# Nanobody edits at an interface with ribosomal RNA large subunit methyltransferase H

The target is ribosomal RNA large subunit methyltransferase H from Acidobacteriota.

Target sequence: MARAFHVVWAGRHQRSTWDALCDGYRRRIARYAAIHDRPVKARGGGDVKSRRRAEGKALRAALPDPCFTIALDRRGTSLSSAALARRLDRLQTTWPHPIAFLIGSDVGLDPPLVEEARMVLSFGPLTLAHELARLTLYEQLYRSLSITRGINYHRPSL

Starting nanobody, numbered sequentially rather than by an antibody scheme: QVQLVESGGGSAQPGGSLRLSCAVSGSITGNYAMGWFRQAPGKQRELVARINVALDETNYADSVKGRFTISRDNGWNTVYLQSNSLKPEDSAVYYCNVKIKRIVLGITEEYWGQGTQVTVSS

The predicted pose of the binder on its target:
């Protein structure tokens, strides 16, 4: 059985056009790989640190156990689409458990979650809105599958 | 702390093979690379092979290309060096190495094993 992808994320306030775009990519991904979208809700205090800790607890509780965790953090490793596709393909064929991506809200991921992740992935040095980070992840997951499965979507640049 | 234990060293005839293993204690988290270095008597320690796990890239010393293959197990806690077509000049102590980028602390940590001897008869 192919390993499932889990996208576990915080900071959902209300349904939005971001959700519709992500759902579009998720449905395309689902033709080729099991994929689960897992928003979490957490109530923290009024300060950033308290919110981050509460979100971290909710994110951790939503992870499959065991799993390969990939934290999204701009300080992580940036990969080309081809390199990301190879990395995910290797994970899906060699890792025996689910693969879970962690996305923080506007306050970012709780530091212990980042330090505990098996991999830290960056989409570059820019700070992205967390909604855009989630959409980017879904687009790149589909693109990665298109590369590895021979779907006519990715066009290699020169 | 991360601890590394090498095994699989020993004696071989020229043209023979050995498979080195490096067991890593605990889980490695974060972005990391693992590899093998070797040191012959009177020489400096040199890179033999490395996997950058974060980038899914491998590098080999020119002297071992085509003969040695670095790999990892499904659990991702063990790195191997399959050493084929061994030559007397491959005789050395082989060391496992792990480099970890600690994202939150912003530092790089490096760990070495104790070494395992490989001896190829002349």
């Amino acid at each position: 059985m192919a390993r499932a992808f889990h996208v576990v994320w915080a900071g959902r306030h209300q349904r939005s056009t971001w959700d519709a775009l992500c759902d579009g990519y998720r449905r395309r991904i689902a033709r080729y790989a099991a994929i689960h979208d897992r928003p979490v809700k957490a109530r923290g205090g009024g300060d950033v640190k308290s919110r981050r800790r509460a979100e971290g607890k909710a994110l951790r509780a939503a992870l499959p156990d065991p799993c390969f965790t990939i934290a999204l953090d701009r300080r992580g490793t940036s990969l080309s689409s081809a390199a990301l596709a190879r990395r995910l393909d290797r994970l899906q064929t060699t890792w025996p458990h689910p693969i879970a991506f962690l996305i923080g809200s506007d306050v970012g991921l709780d530091p212990p979650l980042v330090e505990e992740a098996r991999m830290v992935l960056s989409f570059g040095p820019l700070t992205l809105a967390h909604e855009l980070a989630r959409l980017t992840l879904y687009e790149q997951l589909y693109r990665s599958l298109s590369i590895t499965r021979g779907i006519n979507y990715h066009r290699p640049s020169l | 702390q991360v601890q590394l234990v090498e095994s699989g060293g020993g004696s071989a005839q020229p043209g023979g093979s050995l498979r080195l293993s490096c067991a890593v204690s605990g889980s490695i988290t974060g972005n990391y690379a693992m590899g093998w270095f070797r040191q012959a008597p009177g020489k400096q320690r040199e890179l033999v092979a490395r996997i950058n796990v974060a980038l899914d890239e491998t590098n080999y010393a020119d002297s071992v290309k085509g003969r040695f293959t670095i790999s990892r197990d499904n659990g991702w806690n063990t790195v191997y060096l399959q050493s084929n077509s061994l030559k007397p000049e491959d005789s050395a102590v082989y060391y496992c190495n792990v480099k970890i980028k600690r994202i939150v602390l912003g530092i790089t940590e490096e760990y070495w094993g104790q070494g395992t001897q490989v001896t190829v008869s002349s």

All structures and binding outcomes here are computed predictions, unsupported by any measurement.

## CDR1 and CDR3

The first mutant combines N to T at position 31 in CDR1 with V to L at position 104 in CDR3, and predicted affinity decreases sharply. In the starting design, binder N31 hydrogen-bonds to target T77 and the backbone of target V120, while binder V104 rests against target P111, V114 and E115. The mutant cannot be placed reliably on the target, and the effects of its two edits cannot be separated.

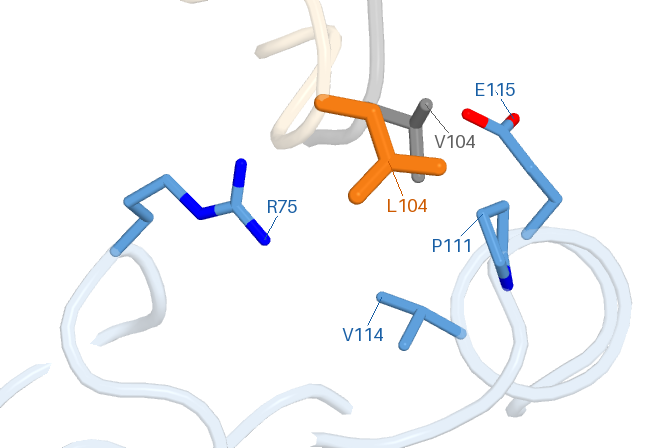
V to L at position 104, with the old side chain in gray, the new one in orange and target R75, P111, V114 and E115 in blue. In every panel, a dashed line is a polar contact in that particular model; the text goes by what most predictions agree on, which may be fewer bonds.

Editing I to V at position 103 in CDR3 gives a predicted gain. Isoleucine lies against target R75, V114 and V120; valine, one carbon smaller, keeps the contacts with R75 and V120. It may fit more comfortably, although the contacts alone do not explain the gain. This mutant becomes the baseline, the design on which subsequent edits are made.

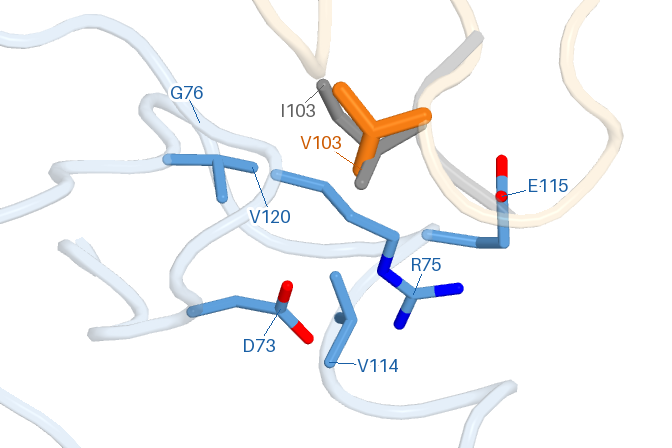
I to V at position 103, beside target R75, V114 and V120.

With N to F at position 31, the nanobody ranks far lower. Phenylalanine has no side-chain group to replace the hydrogen bonds to target T77 and V120, and no dependable bound structure emerges.

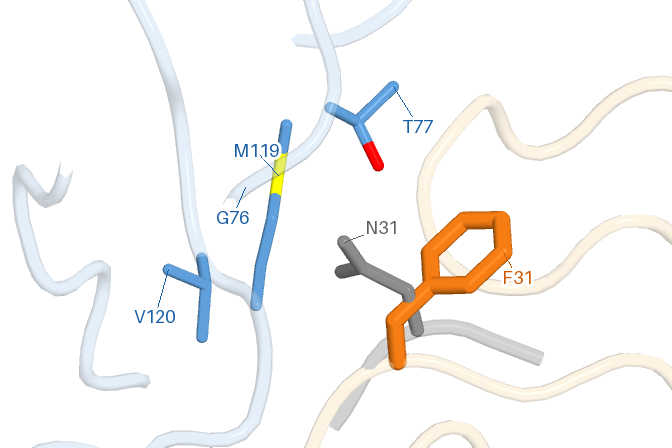
N to F at position 31, near target T77, M119 and V120.

N to M at position 31 also brings a large predicted loss, again leaving the binding mode uncertain. Since flexible methionine serves no more usefully than a rigid ring, the site beside target T77 and V120 probably favors asparagine's small polar amide.

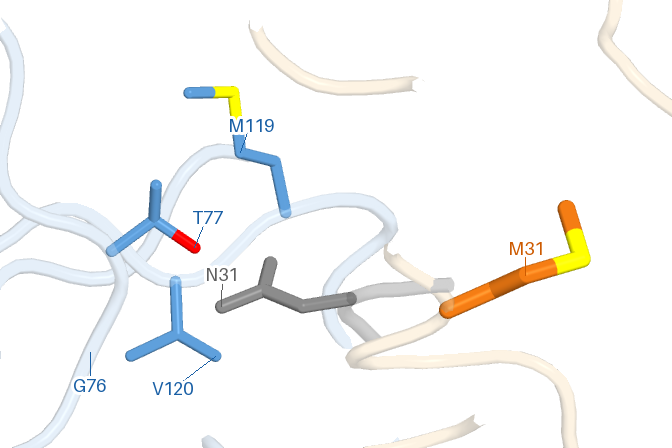
N to M at position 31, near target T77, M119 and V120.

The CDR3 edit R to Y at position 102 is predicted to be very harmful. Binder R102 only grazes target E115, yet the mutant has no reliable placement. Arginine's positive charge may attract that glutamate from a distance, but so light a contact does not establish the cause.

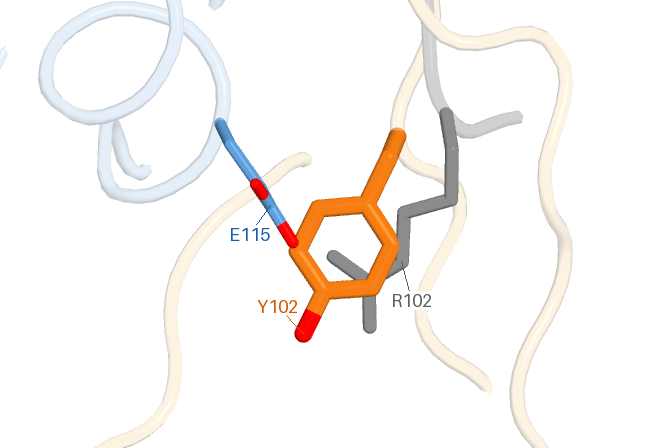
R to Y at position 102, with target E115.

## CDR2 and the target's basic helix

After D to K at position 56 in CDR2, the design is expected to be a much weaker binder. In the baseline, binder D56 forms a salt bridge with target R86, close to target R87 and R90. The mutant yields no convincing complex, plausibly because lysine turns attraction to these arginines into repulsion.

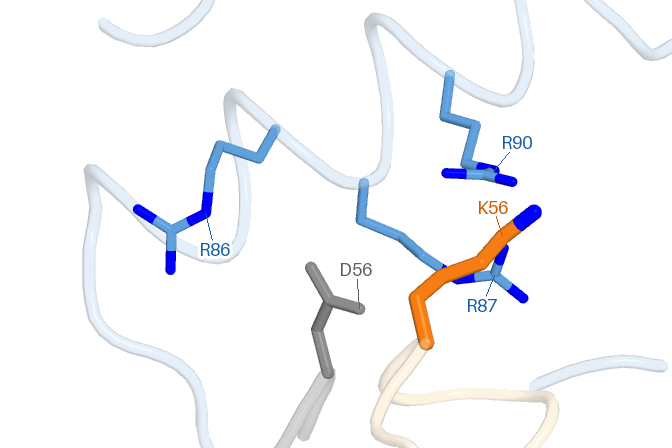
D to K at position 56, with target R86, R87 and R90.

## The loops along target residues 111 to 120

Made alone, V to L at position 104 increases predicted affinity and is carried forward. Leucine preserves valine's packing against target P111, V114 and E115 and its backbone hydrogen bond to E115, while its longer side chain also reaches target R75.

The binder shifts as well. Binder G30 exchanges its backbone partner, target A117, for E116; binder N31 pairs with the backbone of target A117; and binder Y32 hydrogen-bonds to target R118. Bonds from binder T29 to the target E115 backbone and from binder N31 to target T77 disappear. The gain may reflect both added packing and this new CDR1 alignment. It also implicates threonine at position 31 in the first mutant's loss, although that mutant still carried I103.

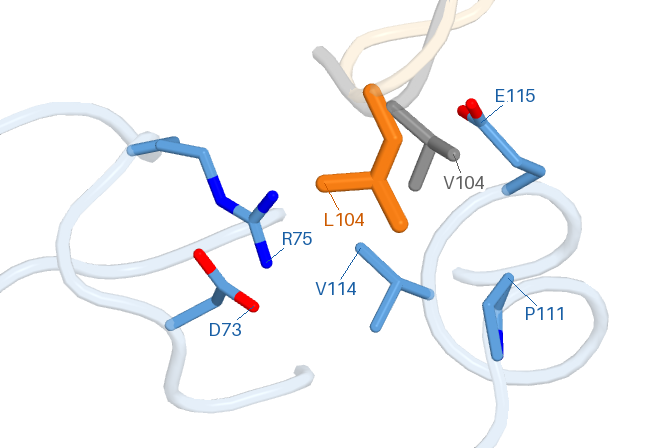
V to L at position 104, among target R75, P111, V114 and E115.

A mutant with T to R at position 29 and A to D at position 33, both in CDR1, ranks higher and becomes the baseline. Like the threonine before it, binder R29 lies against target E116, but it also approaches the like-charged target R60. Position 33 makes no lasting target contact before or after. Attraction to E116 could help, but neither edit can be credited separately.

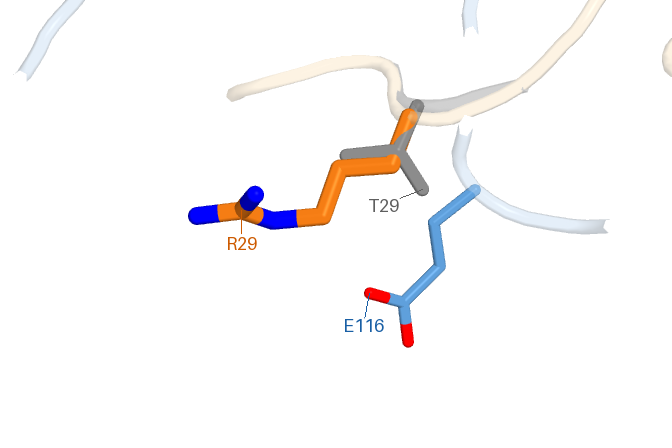
T to R at position 29, beside target E116.

## The CDR1 and CDR2 surface

Pairing Y to F at position 32 in CDR1 with L to V at position 55 in CDR2 produces a large predicted loss. Binder Y32 now only brushes target R118, as does its replacement. Position 55 leaves target L79 for R87, and binder V53 and A54 lose their backbone hydrogen bonds to target R87. Disturbed CDR2 anchoring may outweigh the packing that binder V103 gains against target R75 and V120, though either edit could contribute.

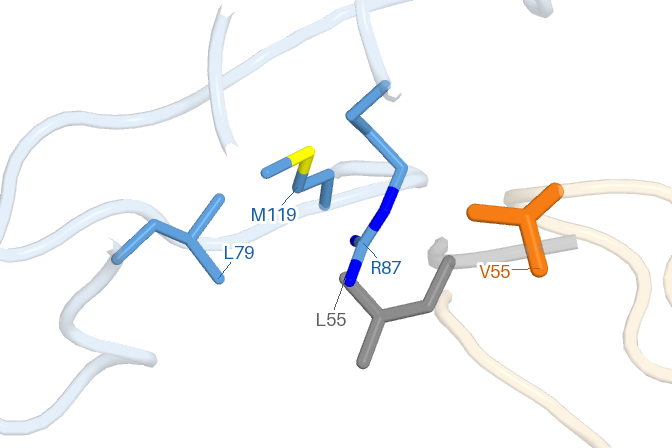
L to V at position 55, with target L79, R87 and M119.

R to W at position 29, together with L to I at position 55, ranks far below the baseline. Tryptophan removes a positive charge beside target E116, and isoleucine moves the branch point of the side chain touching target L79. Without a trustworthy bound model, the cause remains unresolved.

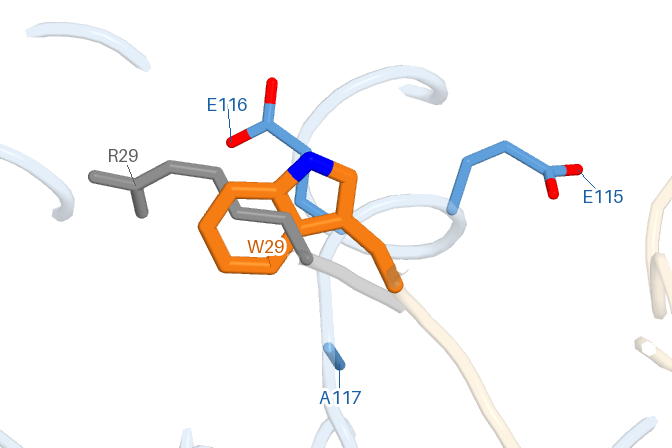
R to W at position 29, near target E115, E116 and A117.

For N to D at position 31, predicted affinity decreases greatly. The backbone bond to target A117 survives, but binder R102 and L105 lose their hydrogen bonds to target E115, and binder V53 loses contact with target R118. Aspartate nearly matches asparagine in shape, but it is charged and its side chain cannot donate a hydrogen bond. With the earlier replacements, this suggests a specific preference for the neutral amide.

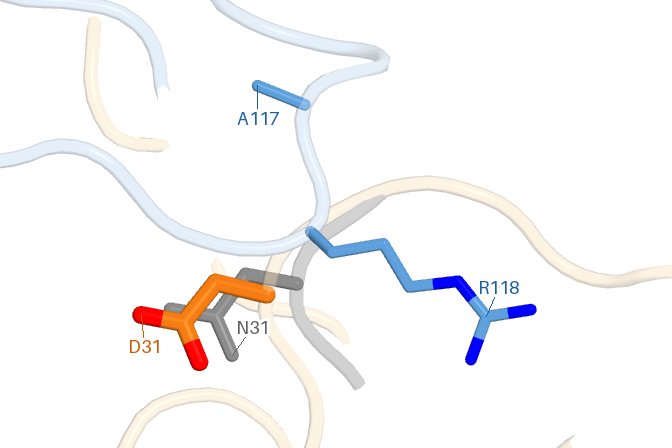
N to D at position 31, beside target A117 and R118.

V to F at position 53 in CDR2 is expected to make a far weaker binder. The backbone still bonds to target R87, but the ring does not reproduce valine's packing against target R118. In the binder framework, N74 loses its bond to the target T94 backbone, while W76 gains contact with target F68. The larger residue may alter how this whole surface seats.

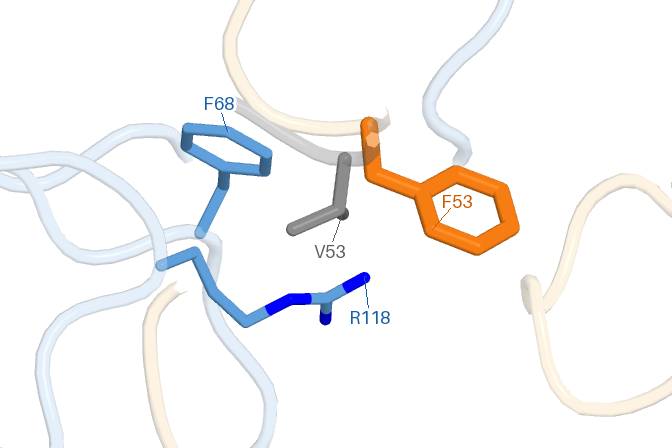
V to F at position 53, with target F68 and R118.

The CDR1 edit G to E at position 30 is predicted to be strongly harmful. Glycine pairs with the backbone of target E116, whereas glutamate, in a shifted complex, pairs with that of target R118, touches target M119 and forms a salt bridge with target R87. Meanwhile, binder N31 loses its bond to target A117, and binder V53 loses both target R87 and R118. The new salt bridge apparently cannot repay that disruption.

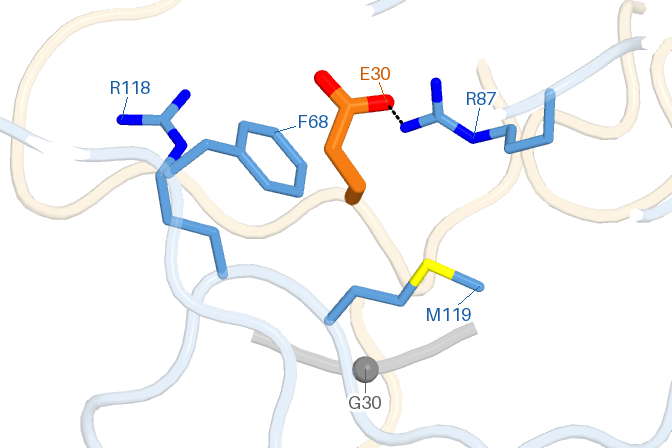
An overlay showing G to E at position 30, with target R87, R118 and M119.

Combining G to S at position 30 with A to F at position 54 in CDR2 gives a much lower-ranking mutant. Serine loses the backbone bond to target E116 and only skims target E115 and A117. Phenylalanine spreads across target T77, L79, M119 and V120 but lacks alanine's backbone bond to target R87. Binder N31 also parts from target A117. Broader packing seems a poor exchange for these bonds, although neither edit is isolated.

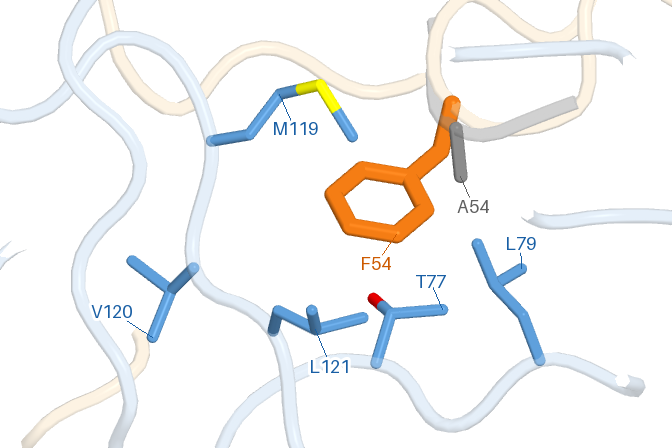
An overlay showing A to F at position 54, with target T77, L79, M119 and V120.

## Charged and nonpolar contacts across the three loops

With R to H at position 102, predicted affinity decreases. In this baseline, binder R102 rests against target E115 and hydrogen-bonds to its backbone, whereas histidine hardly reaches it. A bond appears between binder R72 and target T94 but evidently does not compensate. Like tyrosine, histidine probably lacks the flexible reach and steady positive charge that suit this position.

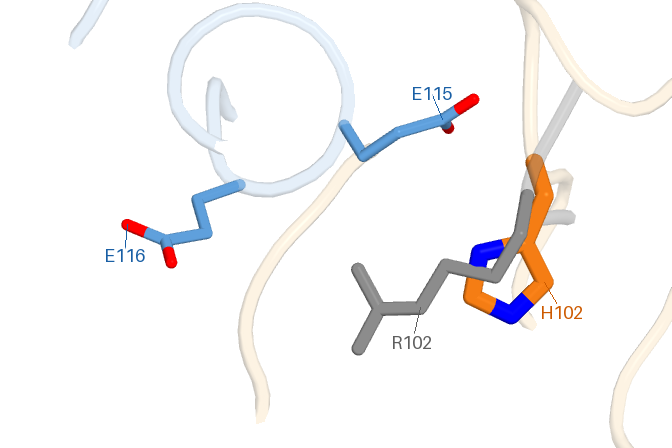
R to H at position 102, near target E115 and E116.

G to A at position 30 and D to W at position 56 together cause a large predicted loss. Alanine adds a methyl group where glycine meets the backbone of target E116, and tryptophan removes the aspartate's salt bridge, now made with target R90. Either could matter, but the modelled complex is too uncertain to distinguish them.

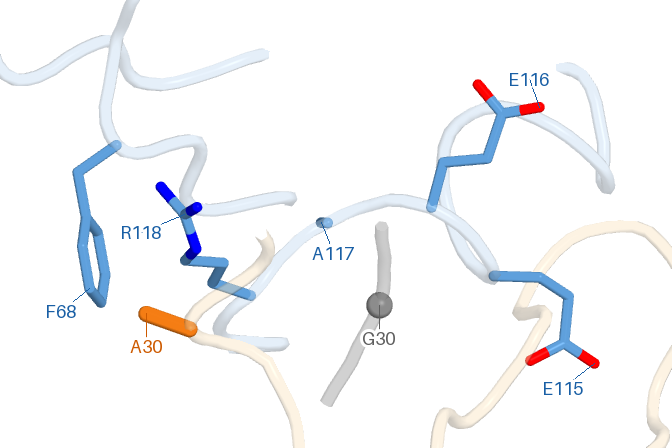
An overlay showing G to A at position 30, with target E115, E116, A117 and R118.

The mutant carrying L to E at position 55 and L to V at position 104 ranks far lower. Glutamate still touches target L79, placing a charge against a nonpolar side chain, and valine gives up target R75. CDR1 returns toward its earlier alignment, with binder G30 bonded to target A117 and binder N31 to target T77. This supports a link between position 104 and CDR1 placement, without showing how much each edit costs.

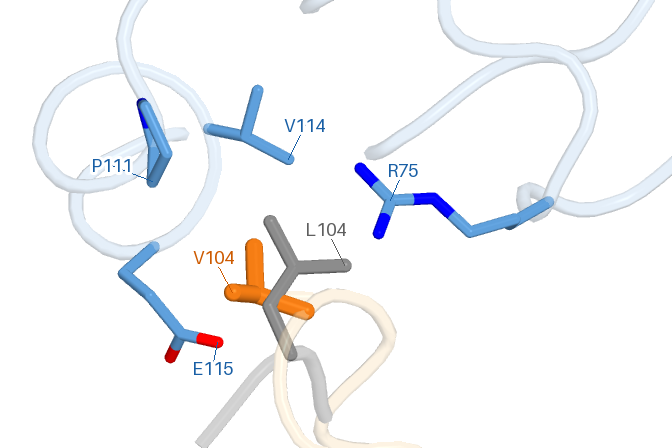
L to V at position 104, among target R75, P111, V114 and E115.

L to I at position 55 with D to Q at position 56 sharply decreases predicted affinity. The edits reshape the side chain facing target L79 and remove the charge paired with target R90. No credible bound arrangement is found, so these remain possible causes only.

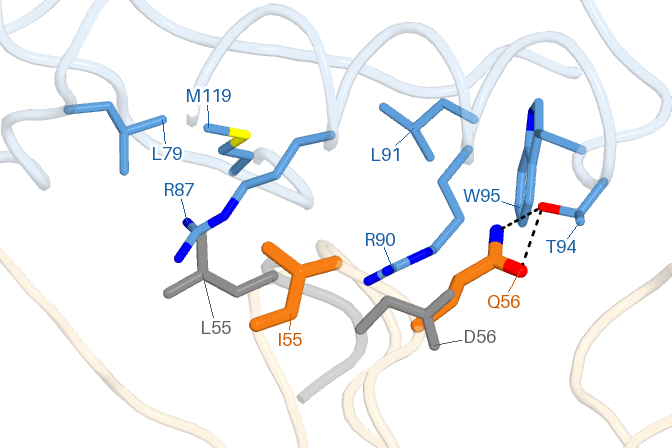
L to I at position 55 and D to Q at position 56, with target L79, R87 and R90.

## The interface as a whole

The best design carries T to R at position 29, A to D at position 33, I to V at position 103 and V to L at position 104. It ranks far higher than the starting nanobody, and its interface is predicted with moderate confidence.

Final sequence: QVQLVESGGGSAQPGGSLRLSCAVSGSIRGNYDMGWFRQAPGKQRELVARINVALDETNYADSVKGRFTISRDNGWNTVYLQSNSLKPEDSAVYYCNVKIKRVLLGITEEYWGQGTQVTVSS

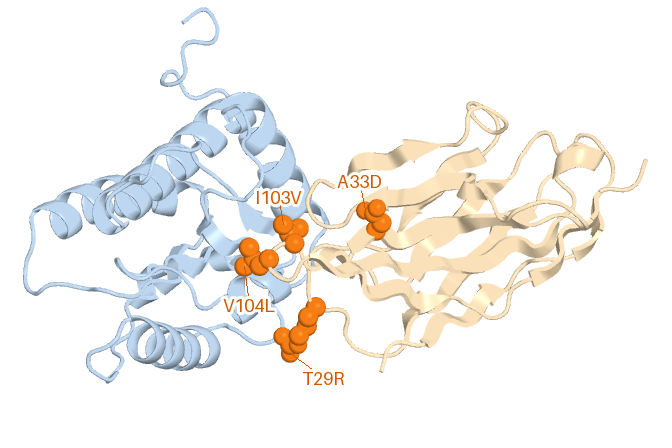
The final complex, with the target in pale blue, the binder in pale orange and side chains that differ from the start as orange spheres.

The predictions favor a binder that lays its backbone along target E115 to A117. In CDR3, binder V103, L104 and L105 all make backbone hydrogen bonds to target E115. Valine is preferred to isoleucine at position 103, leucine at 104 reaches target R75, and arginine at 102 suits target E115. In CDR1, glycine at 30 and asparagine at 31 pair with the target backbone, while binder R29 and D33 are supported only as a pair.

In CDR2, the predictions favor compact V53 and A54, whose backbones bond to target R87, leucine at 55 against target L79, and a negative charge at 56 facing the target's arginines. The evidence for positions 54 and 55 comes only from paired edits. Binder framework residues N74 and W76, never edited, extend the interface to target T94 and W95.

The models argue against adding a side chain at position 30, replacing the amide at 31, placing rings at 53 or 102, and removing the acid at 56. Here, extra packing or a new salt bridge is not predicted to help when it comes at the expense of the existing backbone hydrogen bonds.